Engineer: A tryptophan near the target's C-terminus stands out at this site. What surrounds it?

Analyst: It sits on a helix, among aromatic and aliphatic side chains bordered by charged loops. The target is a GLPGLI family protein from Flavobacteriaceae, possibly one domain of it. All structures and binding outcomes here come from a prediction model, not an assay.

Engineer: The binder is a nanobody, and both chains are numbered sequentially.

Target: MKSVFFPLLLFISTSIAAQINKGAFDDYIYFINQNRPTYEGVEGTPYLSESFTPAMIDNFKDVVYIKFNAFADNIEFKKPDDDVAILSMEKDYRFKLLDGQNTQYEIHDYINAKGATKRTFFKKIGGGEDFTLFLKHNVKYTPKKMATSGFEQNQPAKFTKIRDTYYIGQPKEDYTNLVAIPSRKKEISTFFDKKSKTMLQFIKKEKLKLDNEDDLVKIFKFYWSED

Starting binder: QVQLQESGGGLVQAGGSLRLSCAVSGSIFYPYIFGWYRQAPGKQREFVASIIGDDRTNYRDSVKGRFTISRDNAKNTVYLQMNSLKPEDTAVYYCNAQPLLLPKDAESYRYWGQGTQVTVSS

In silico complex, binder last:
């Protein structure tokens, strides 16, 4: 006689500590009940918006209210009881903001500048059949600085929004790892490997800018062309 | 162009350890997938390990738990730590690089080192 209790007991014993902080809404919106960081005494903000934004998450039936934290690389959401939780990053959630602009965000793995694989949210920009261009928002935290001489004043801790960075994903690779686009012309030419001469000639001839979204789309459409 | 140079091969007793190195020159690491392959005499070249970034790894089943791939971006070097070596691990070991963003002519973008011999005696 098979006992259903053996599997349940194993799940209970192995997941007791994990389930203290975890939950799910309608078995689709998975979250972590964790103390939110407070940023008291810190200048600036880590959030893309200081207010919760209504969004559709994939095909989920209800509007969800979310807040993107670009420093912690997480997403806060408002539960039905008005408590705030942190959305689990384990699912590949896609967001359509109800902002009149149809702004879209997606959760993806990426390789950061230090070569580590990380996972965060990205603004979806667009692309072509062979690629999608994404934008990562960046926020720098500067700790409180105490004066070290009589000629300085104490500086409060501060969040500073710094330049966004562009990433590329490949639909045919199911976006498994987004890759940073270098911002310097020298670095972007080595990015193209054997195509570097042709790509630099194209960029120069068409007077394309590496900090312009439409121009980046043109550059990468040309990269995947037959030329 | 990416150029790859292996080192660290040699003769070792069964149960011993070796660390292979792959020096990467020409281009920076980015955005490549790095891997190790091996070929014994009279056999086809076979996959051993791969790494994306600095921590996303994959291994041939027969080497899991014994071999570890890693990279040091500051030294532009990929490593294969081989422990608990067996005579069947005897082969020429090749470093491989492949772009993470695959162009339509992907085969012309697979780069190989010259190989380093690993011999495991019983």
């Amino acid at each position: 006689m098979k006992s259903v209790f053996f599997p349940l007991l194993l799940f209970i014993s192995t997941s007791i500590a994990a389930q203290i902080n975890k939950g799910a809404f309608d078995d689709y919106i998975y979250f972590i009940n964790q103390n939110r960081p407070t940023y008291e005494g810190v200048e600036g903000t880590p959030y893309l918006s200081e207010s919760f934004t209504p969004a559709m998450i994939d095909n989920f039936k209800d509007v969800v209210y979310i807040k993107f934290n670009a420093f912690a690389d997480n997403i806060e959401f408002k539960k039905p009881d008005d408590d705030v939780a942190i959305l689990s990053m384990e699912k590949d959630y896609r967001f359509k903001l109800l902002d009149g602009q149809n702004t879209q965000y997606e959760i993806h793995d990426y390789i950061n500048a230090k070569g580590a694989t990380k996972r965060t949210f990205f603004k979806k920009i667009g692309g072509g059949e062979d690629f999608t261009l994404f934008l990562k928002h960046n926020v720098k935290y500067t700790p409180k600085k105490m004066a070290t001489s009589g000629f300085e004043q104490n500086q409060p801790a501060k969040f500073t929004k710094i330049r966004d960075t562009y990433y590329i994903g490949q639909p045919k690779e199911d976006y498994t790892n987004l890759v940073a686009i270098p911002s310097r012309k020298k670095e972007i030419s080595t990015f193209f490997d054997k195509k570097s001469k042709t790509m630099l000639q194209f960029i120069k001839k068409e007077k394309l800018k590496l900090d312009n979204e439409d121009d980046l789309v043109k550059i990468f459409k040309f990269y995947w062309s037959e030329d | 162009q990416v150029q790859l140079q292996e080192s660290g091969g040699g003769l070792v007793q069964a149960g011993g350890s070796l660390r292979l190195s792959c020096a990467v020159s020409g281009s920076i690491f980015y955005p490549y997938i790095f891997g190790w392959y091996r070929q014994a005499p009279g056999k086809q070249r076979e996959f051993v390990a791969s790494i994306i970034g600095d921590d996303r790894t994959n291994y041939r089943d027969s080497v899991k738990g014994r071999f570890t791939i890693s990279r040091d971006n500051a030294k532009n070097t990929v490593y294969l730590q081989m422990n608990s070596l067996k005579p069947e691990d005897t082969a020429v070991y090749y470093c491989n690089a492949q772009p993470l963003l695959l162009p339509k002519d992907a085969e012309s973008y697979r780069y190989w080192g010259q190989g380093t011999q690993v011999t495991v005696s019983s």

What about P to L at position 31, in CDR1, with Y to F at position 109, in CDR3?

Analyst: P31 rests against target V179 and F191, and Y109 against target D193 and K194. The pair is a predicted gain and becomes the best design so far. L31 keeps F191, F109 adds target K195, and binder I28 now reaches target E187 and T190. Broader packing may explain it.

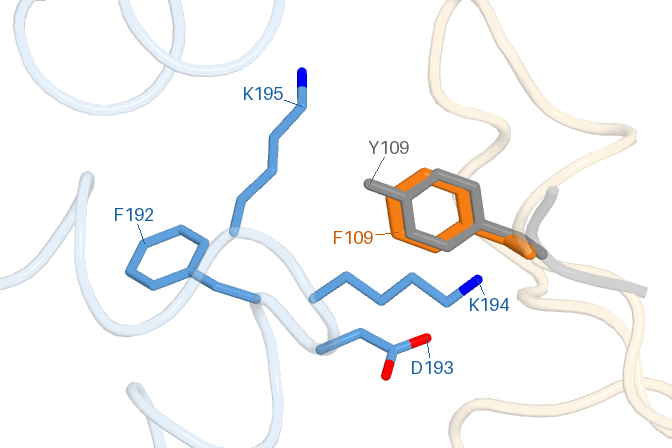
Y to F at position 109 beside target D193, K194 and K195, with the old side chain gray, the new one orange and the target blue. These views use one predicted model apiece and draw its polar contacts as dashes; only those that persist from model to model count as bonds in the text.

Engineer: And I to V at position 52, in CDR2, with F to W at position 109?

Analyst: I52 grazes target I111, T117 and N177, while F109 lies along target D193 to K195. The calculation sees little difference, so neither swap is kept. W109 adds target Y223, but binder R56 loses its salt bridge to target D109, perhaps offsetting that.

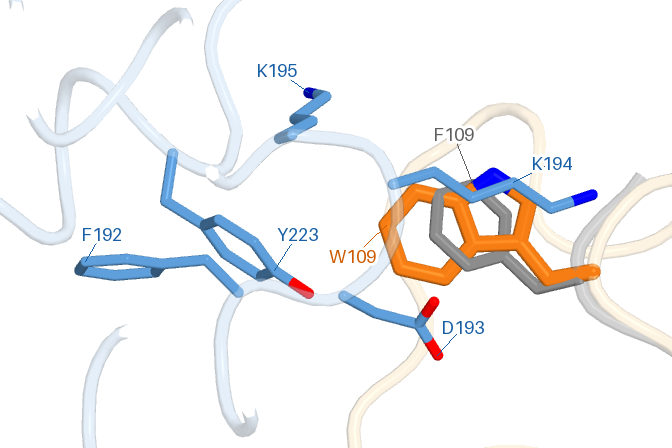
F to W at position 109, with target D193, K194, K195 and Y223.

Engineer: What about I to E at position 52 and D to T at position 55?

Analyst: I52 has those light contacts, and D55 hydrogen-bonds to target T117. This is a large predicted loss, with no reliable binding pose. A charge beside target I111 may be costly, though either swap could be responsible.

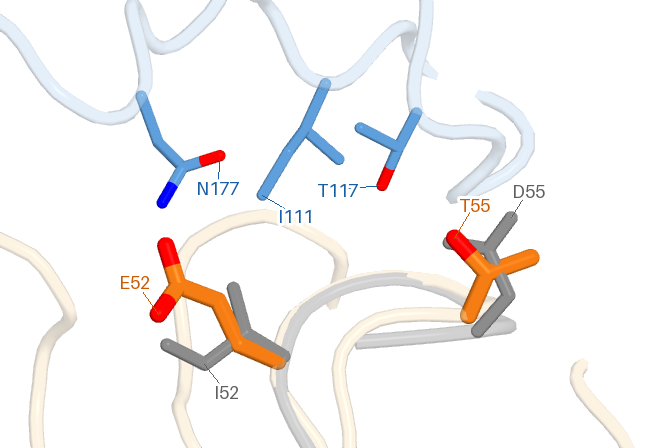
I to E at position 52 and D to T at position 55, overlaid on the earlier pose near target I111 and T117.

Engineer: How do D to E at position 54 and S to D at position 108 fare?

Analyst: Both positions make backbone hydrogen bonds, D54 to target G115 and S108 to target K194. The design is disfavored by the calculation. Both bonds survive, so the contacts don't explain why.

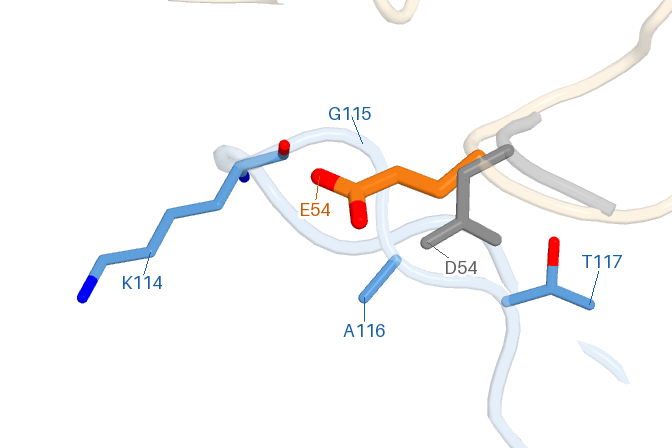
D to E at position 54, beside target G115 and A116.

Engineer: Take Y to M at position 30 and R to K at position 56.

Analyst: Y30 touches target A113 and hydrogen-bonds to the A180 backbone. R56 pairs with target D109 and hydrogen-bonds to N177 and the T176 backbone. Together the swaps are computed to be unfavorable. M30 shifts to target K114 and G115, while K56 keeps the salt bridge and the N177 bond. Losing both bonds to the target backbone probably matters.

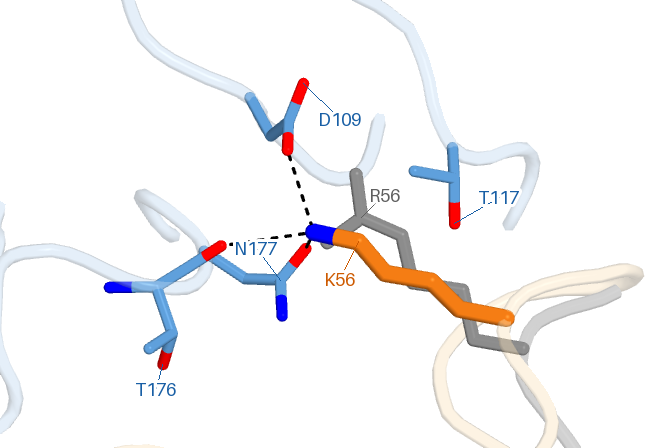
R to K at position 56, with target D109, T176 and N177.

Engineer: What of R to T at position 56 with Y to Q at position 111?

Analyst: R56 holds that polar network, and Y111, in CDR3, hydrogen-bonds to target D193 and leans on K194. The result is a predicted loss. Neither replacement makes a lasting contact, and binder Y32 also loses its bond to D193. The smaller side chains may fall short of their partners.

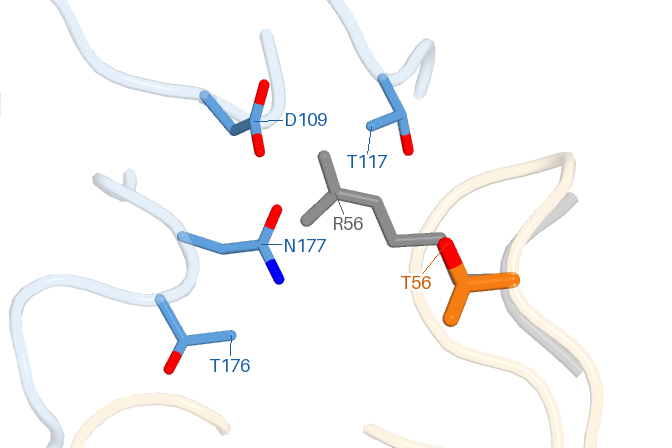
R to T at position 56, with target D109, T176 and N177.

Engineer: And I to F at position 28 with L to E at position 101?

Analyst: I28 contacts target E187 and T190. L101, in CDR3, nestles among target I168, Q170, V179, F191 and W224. The calculation strongly disfavors this design and cannot place it confidently. Burying a carboxylate in that greasy pocket is the likelier cause, though F28 may contribute.

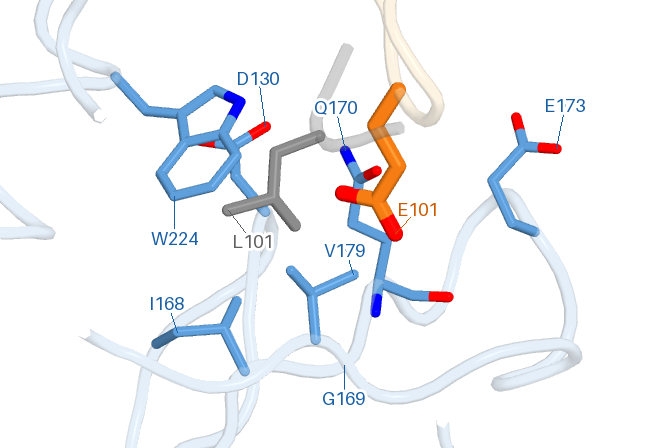
L to E at position 101, overlaid on the earlier pose near target I168, V179 and W224.

Engineer: What does L to P at position 31 do alone?

Analyst: L31 sits against target F191. Restoring proline is computed to be unfavorable. P31 touches target V179 instead, and binder I28 loses E187 and T190. This isolates a benefit of leucine, which seems to seat CDR1 against the target helix.

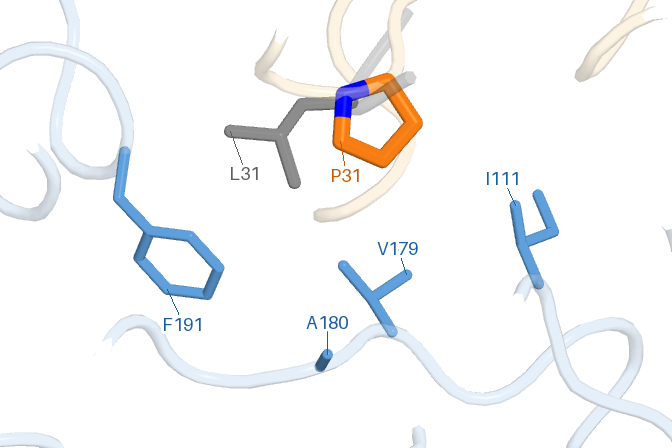
L to P at position 31, with target V179 and F191.

Engineer: How about I to T at position 52 and L to I at position 100?

Analyst: I52 brushes target I111, and L100 contacts both I111 and V179. The predicted loss is large, and no dependable pose emerges. Added polarity at 52 or altered branching at 100 could disturb this hydrophobic patch.

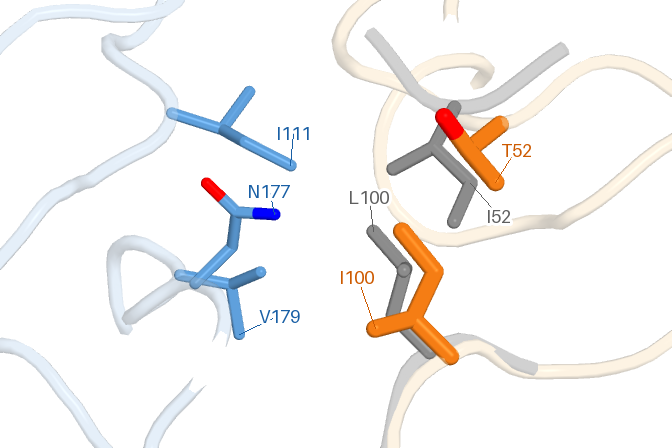
I to T at position 52 and L to I at position 100, with target I111, N177 and V179.

Engineer: Consider Y to H at position 32 and L to F at position 101.

Analyst: Y32 hydrogen-bonds to target D193, and L101 occupies the pocket. The pair is computed to be roughly neutral and is not kept. H32 loses the bond, while F101 adds target F131 and Y223 but gives up V179. The pocket apparently accepts an aromatic ring, although opposing effects could be cancelling.

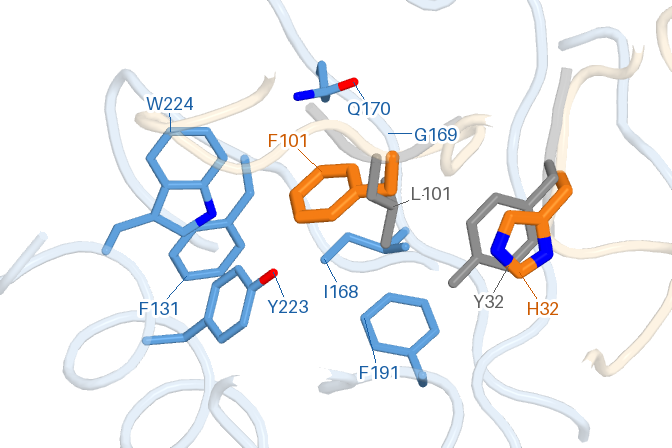
Y to H at position 32 and L to F at position 101, with target F131, F191, Y223 and W224.

Engineer: What about G to N at position 53 and D to H at position 54?

Analyst: G53 skims target I111, G115 and T117, and D54 has its backbone bond to G115. The calculation disfavors the pair. N53 bonds to T117, but binder D55 loses that partner, H54 loses steady contact, and R56 loses its salt bridge. One new bond seems poor compensation for an unsettled CDR2.

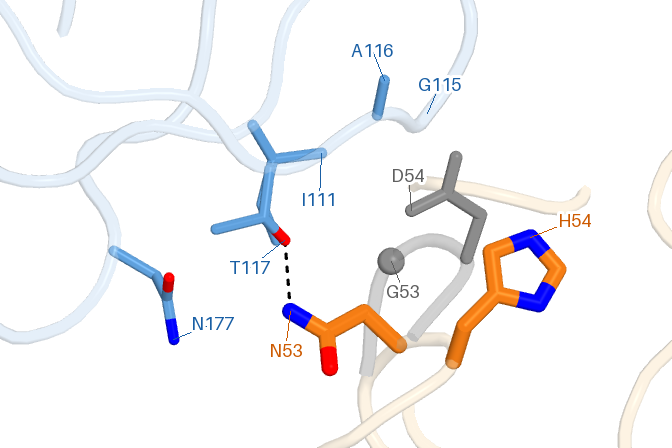
G to N at position 53 and D to H at position 54, with target G115 and T117.

Engineer: And L to D at position 101 with P to S at position 103?

Analyst: L101 fills the pocket, and P103 lightly meets target Y223 and W224. This is computed to be very unfavorable, leaving the pose uncertain. Burying an acid is again the suspect, though losing proline could also loosen the loop.

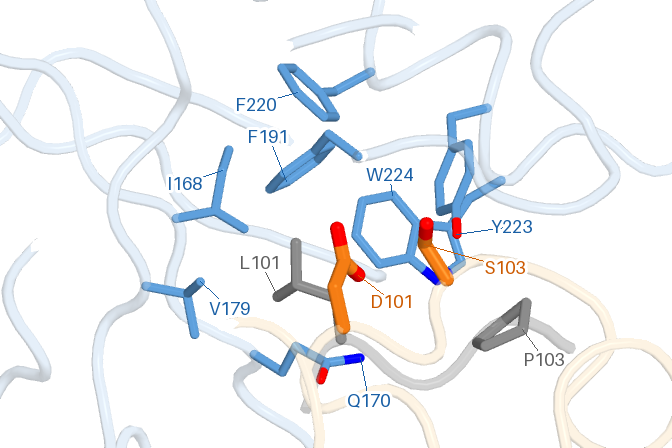
L to D at position 101 and P to S at position 103, overlaid on the earlier pose near target F191, Y223 and W224.

Engineer: What does K to R at position 104 do?

Analyst: K104, in CDR3, lies against target W224 and hydrogen-bonds to its backbone. The swap is favored by the calculation and joins the best design so far. R104 keeps both interactions, adds a salt bridge to target D130 and touches D227. Its broad guanidinium group probably bridges these partners better than lysine's single amine.

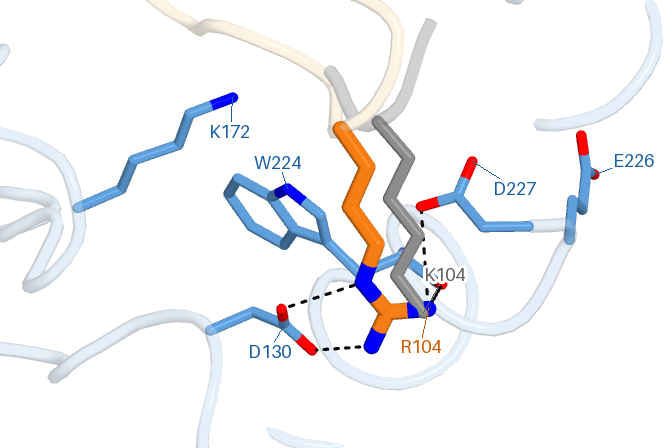
K to R at position 104, with target D130, W224 and D227.

Engineer: Take R to D at position 56 with L to F at position 101.

Analyst: R56 bonds to target T176 and N177, and L101 now contacts target F191, F220, Y223 and W224. The design is a large predicted loss without a trustworthy pose. Since F101 was tolerated in another pairing, suspicion falls on D56, a short acid that target D109 may repel.

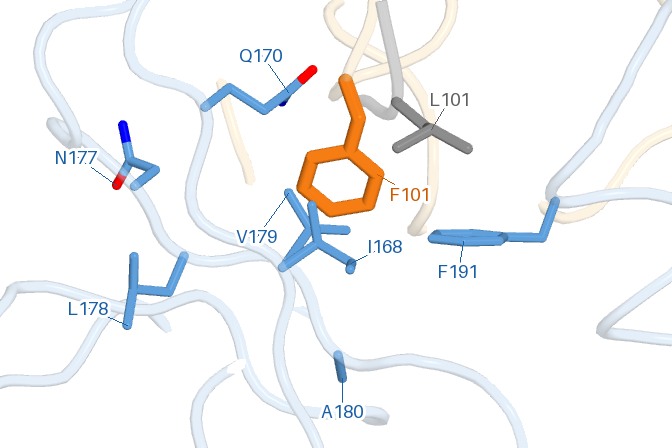
L to F at position 101, overlaid on the earlier pose near target I168, V179 and F191.

Engineer: How about G to A at position 53 and D to E at position 54?

Analyst: G53 only brushes target I111, G115 and T117, and D54 bonds to G115 through its backbone. The calculation favors this pair, making it the best design so far. A53 settles against I111, E54 keeps the bond, and binder I28 gains target F191. The methyl group plausibly improves packing, especially as E54 appeared in a disfavored pair, but neither swap is isolated.

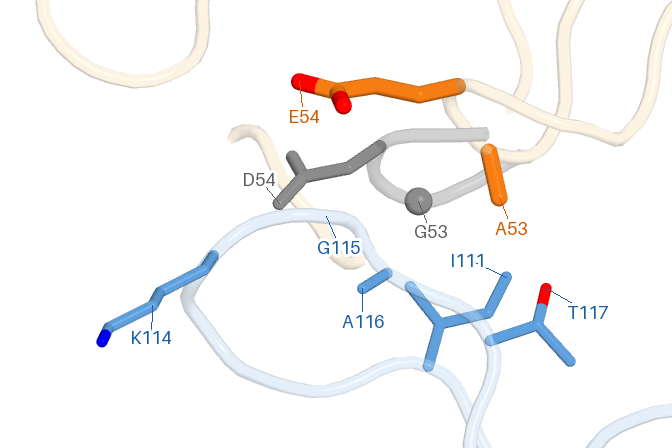
G to A at position 53 and D to E at position 54, with target I111 and G115.

Engineer: And L to T at position 101 with F to V at position 109?

Analyst: L101 contacts target I168, F191, Y223 and W224, and F109 covers target D193 to K195. These swaps are strongly disfavored by the calculation, and the pose becomes unreliable. Shrinking both side chains probably strips away too much hydrophobic contact.

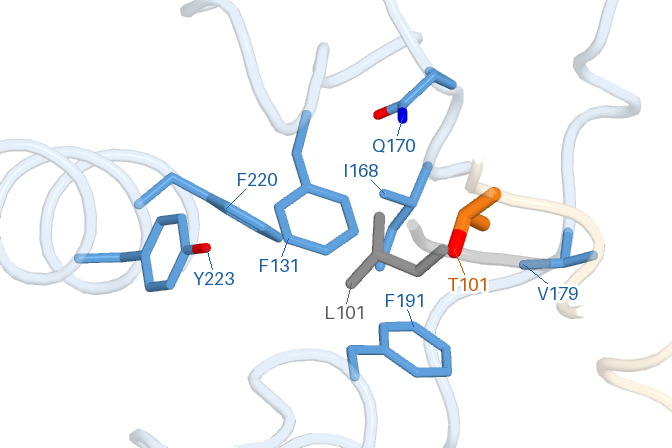
L to T at position 101, with target I168, F191, F220 and Y223.

Engineer: Which design comes out on top?

Analyst: The one carrying L31, A53, E54, R104 and F109. It is a large predicted gain over the start, with a confidently modelled interface.

Final binder: QVQLQESGGGLVQAGGSLRLSCAVSGSIFYLYIFGWYRQAPGKQREFVASIIAEDRTNYRDSVKGRFTISRDNAKNTVYLQMNSLKPEDTAVYYCNAQPLLLPRDAESFRYWGQGTQVTVSS

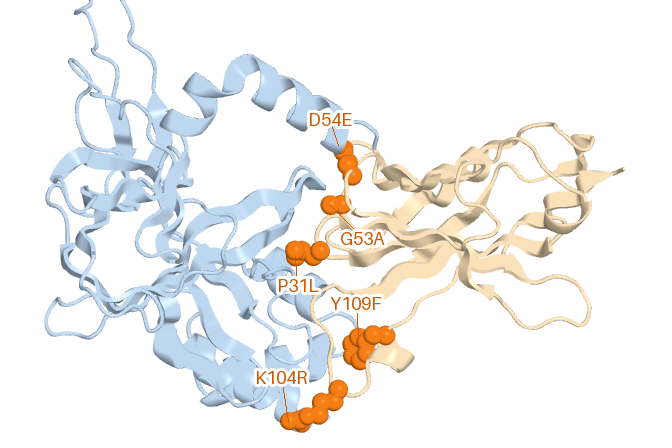
The final complex, with the target pale blue, the binder pale orange and side chains that differ from the start as orange spheres.

Engineer: So what does this target want from a binder?

Analyst: The predictions favor a sizeable hydrophobic side chain at binder position 101, among target I168, F191, Y223 and W224. They favor leucine at 31 against target F191, arginine at 104 beside target D130 and W224, and an aromatic at 109 along target D193 to K195.

The best prediction also keeps nonpolar I52 and A53 against target I111, L100 against V179, and the backbone bond from 54 to G115. Binder R56 bonds to target N177, and Y32 and Y111 to target D193.

The predictions argue against proline at 31. Less certainly, because these swaps come in pairs, they disfavor acidic or small polar residues at 52 and 101, and replacing the arginine at 56.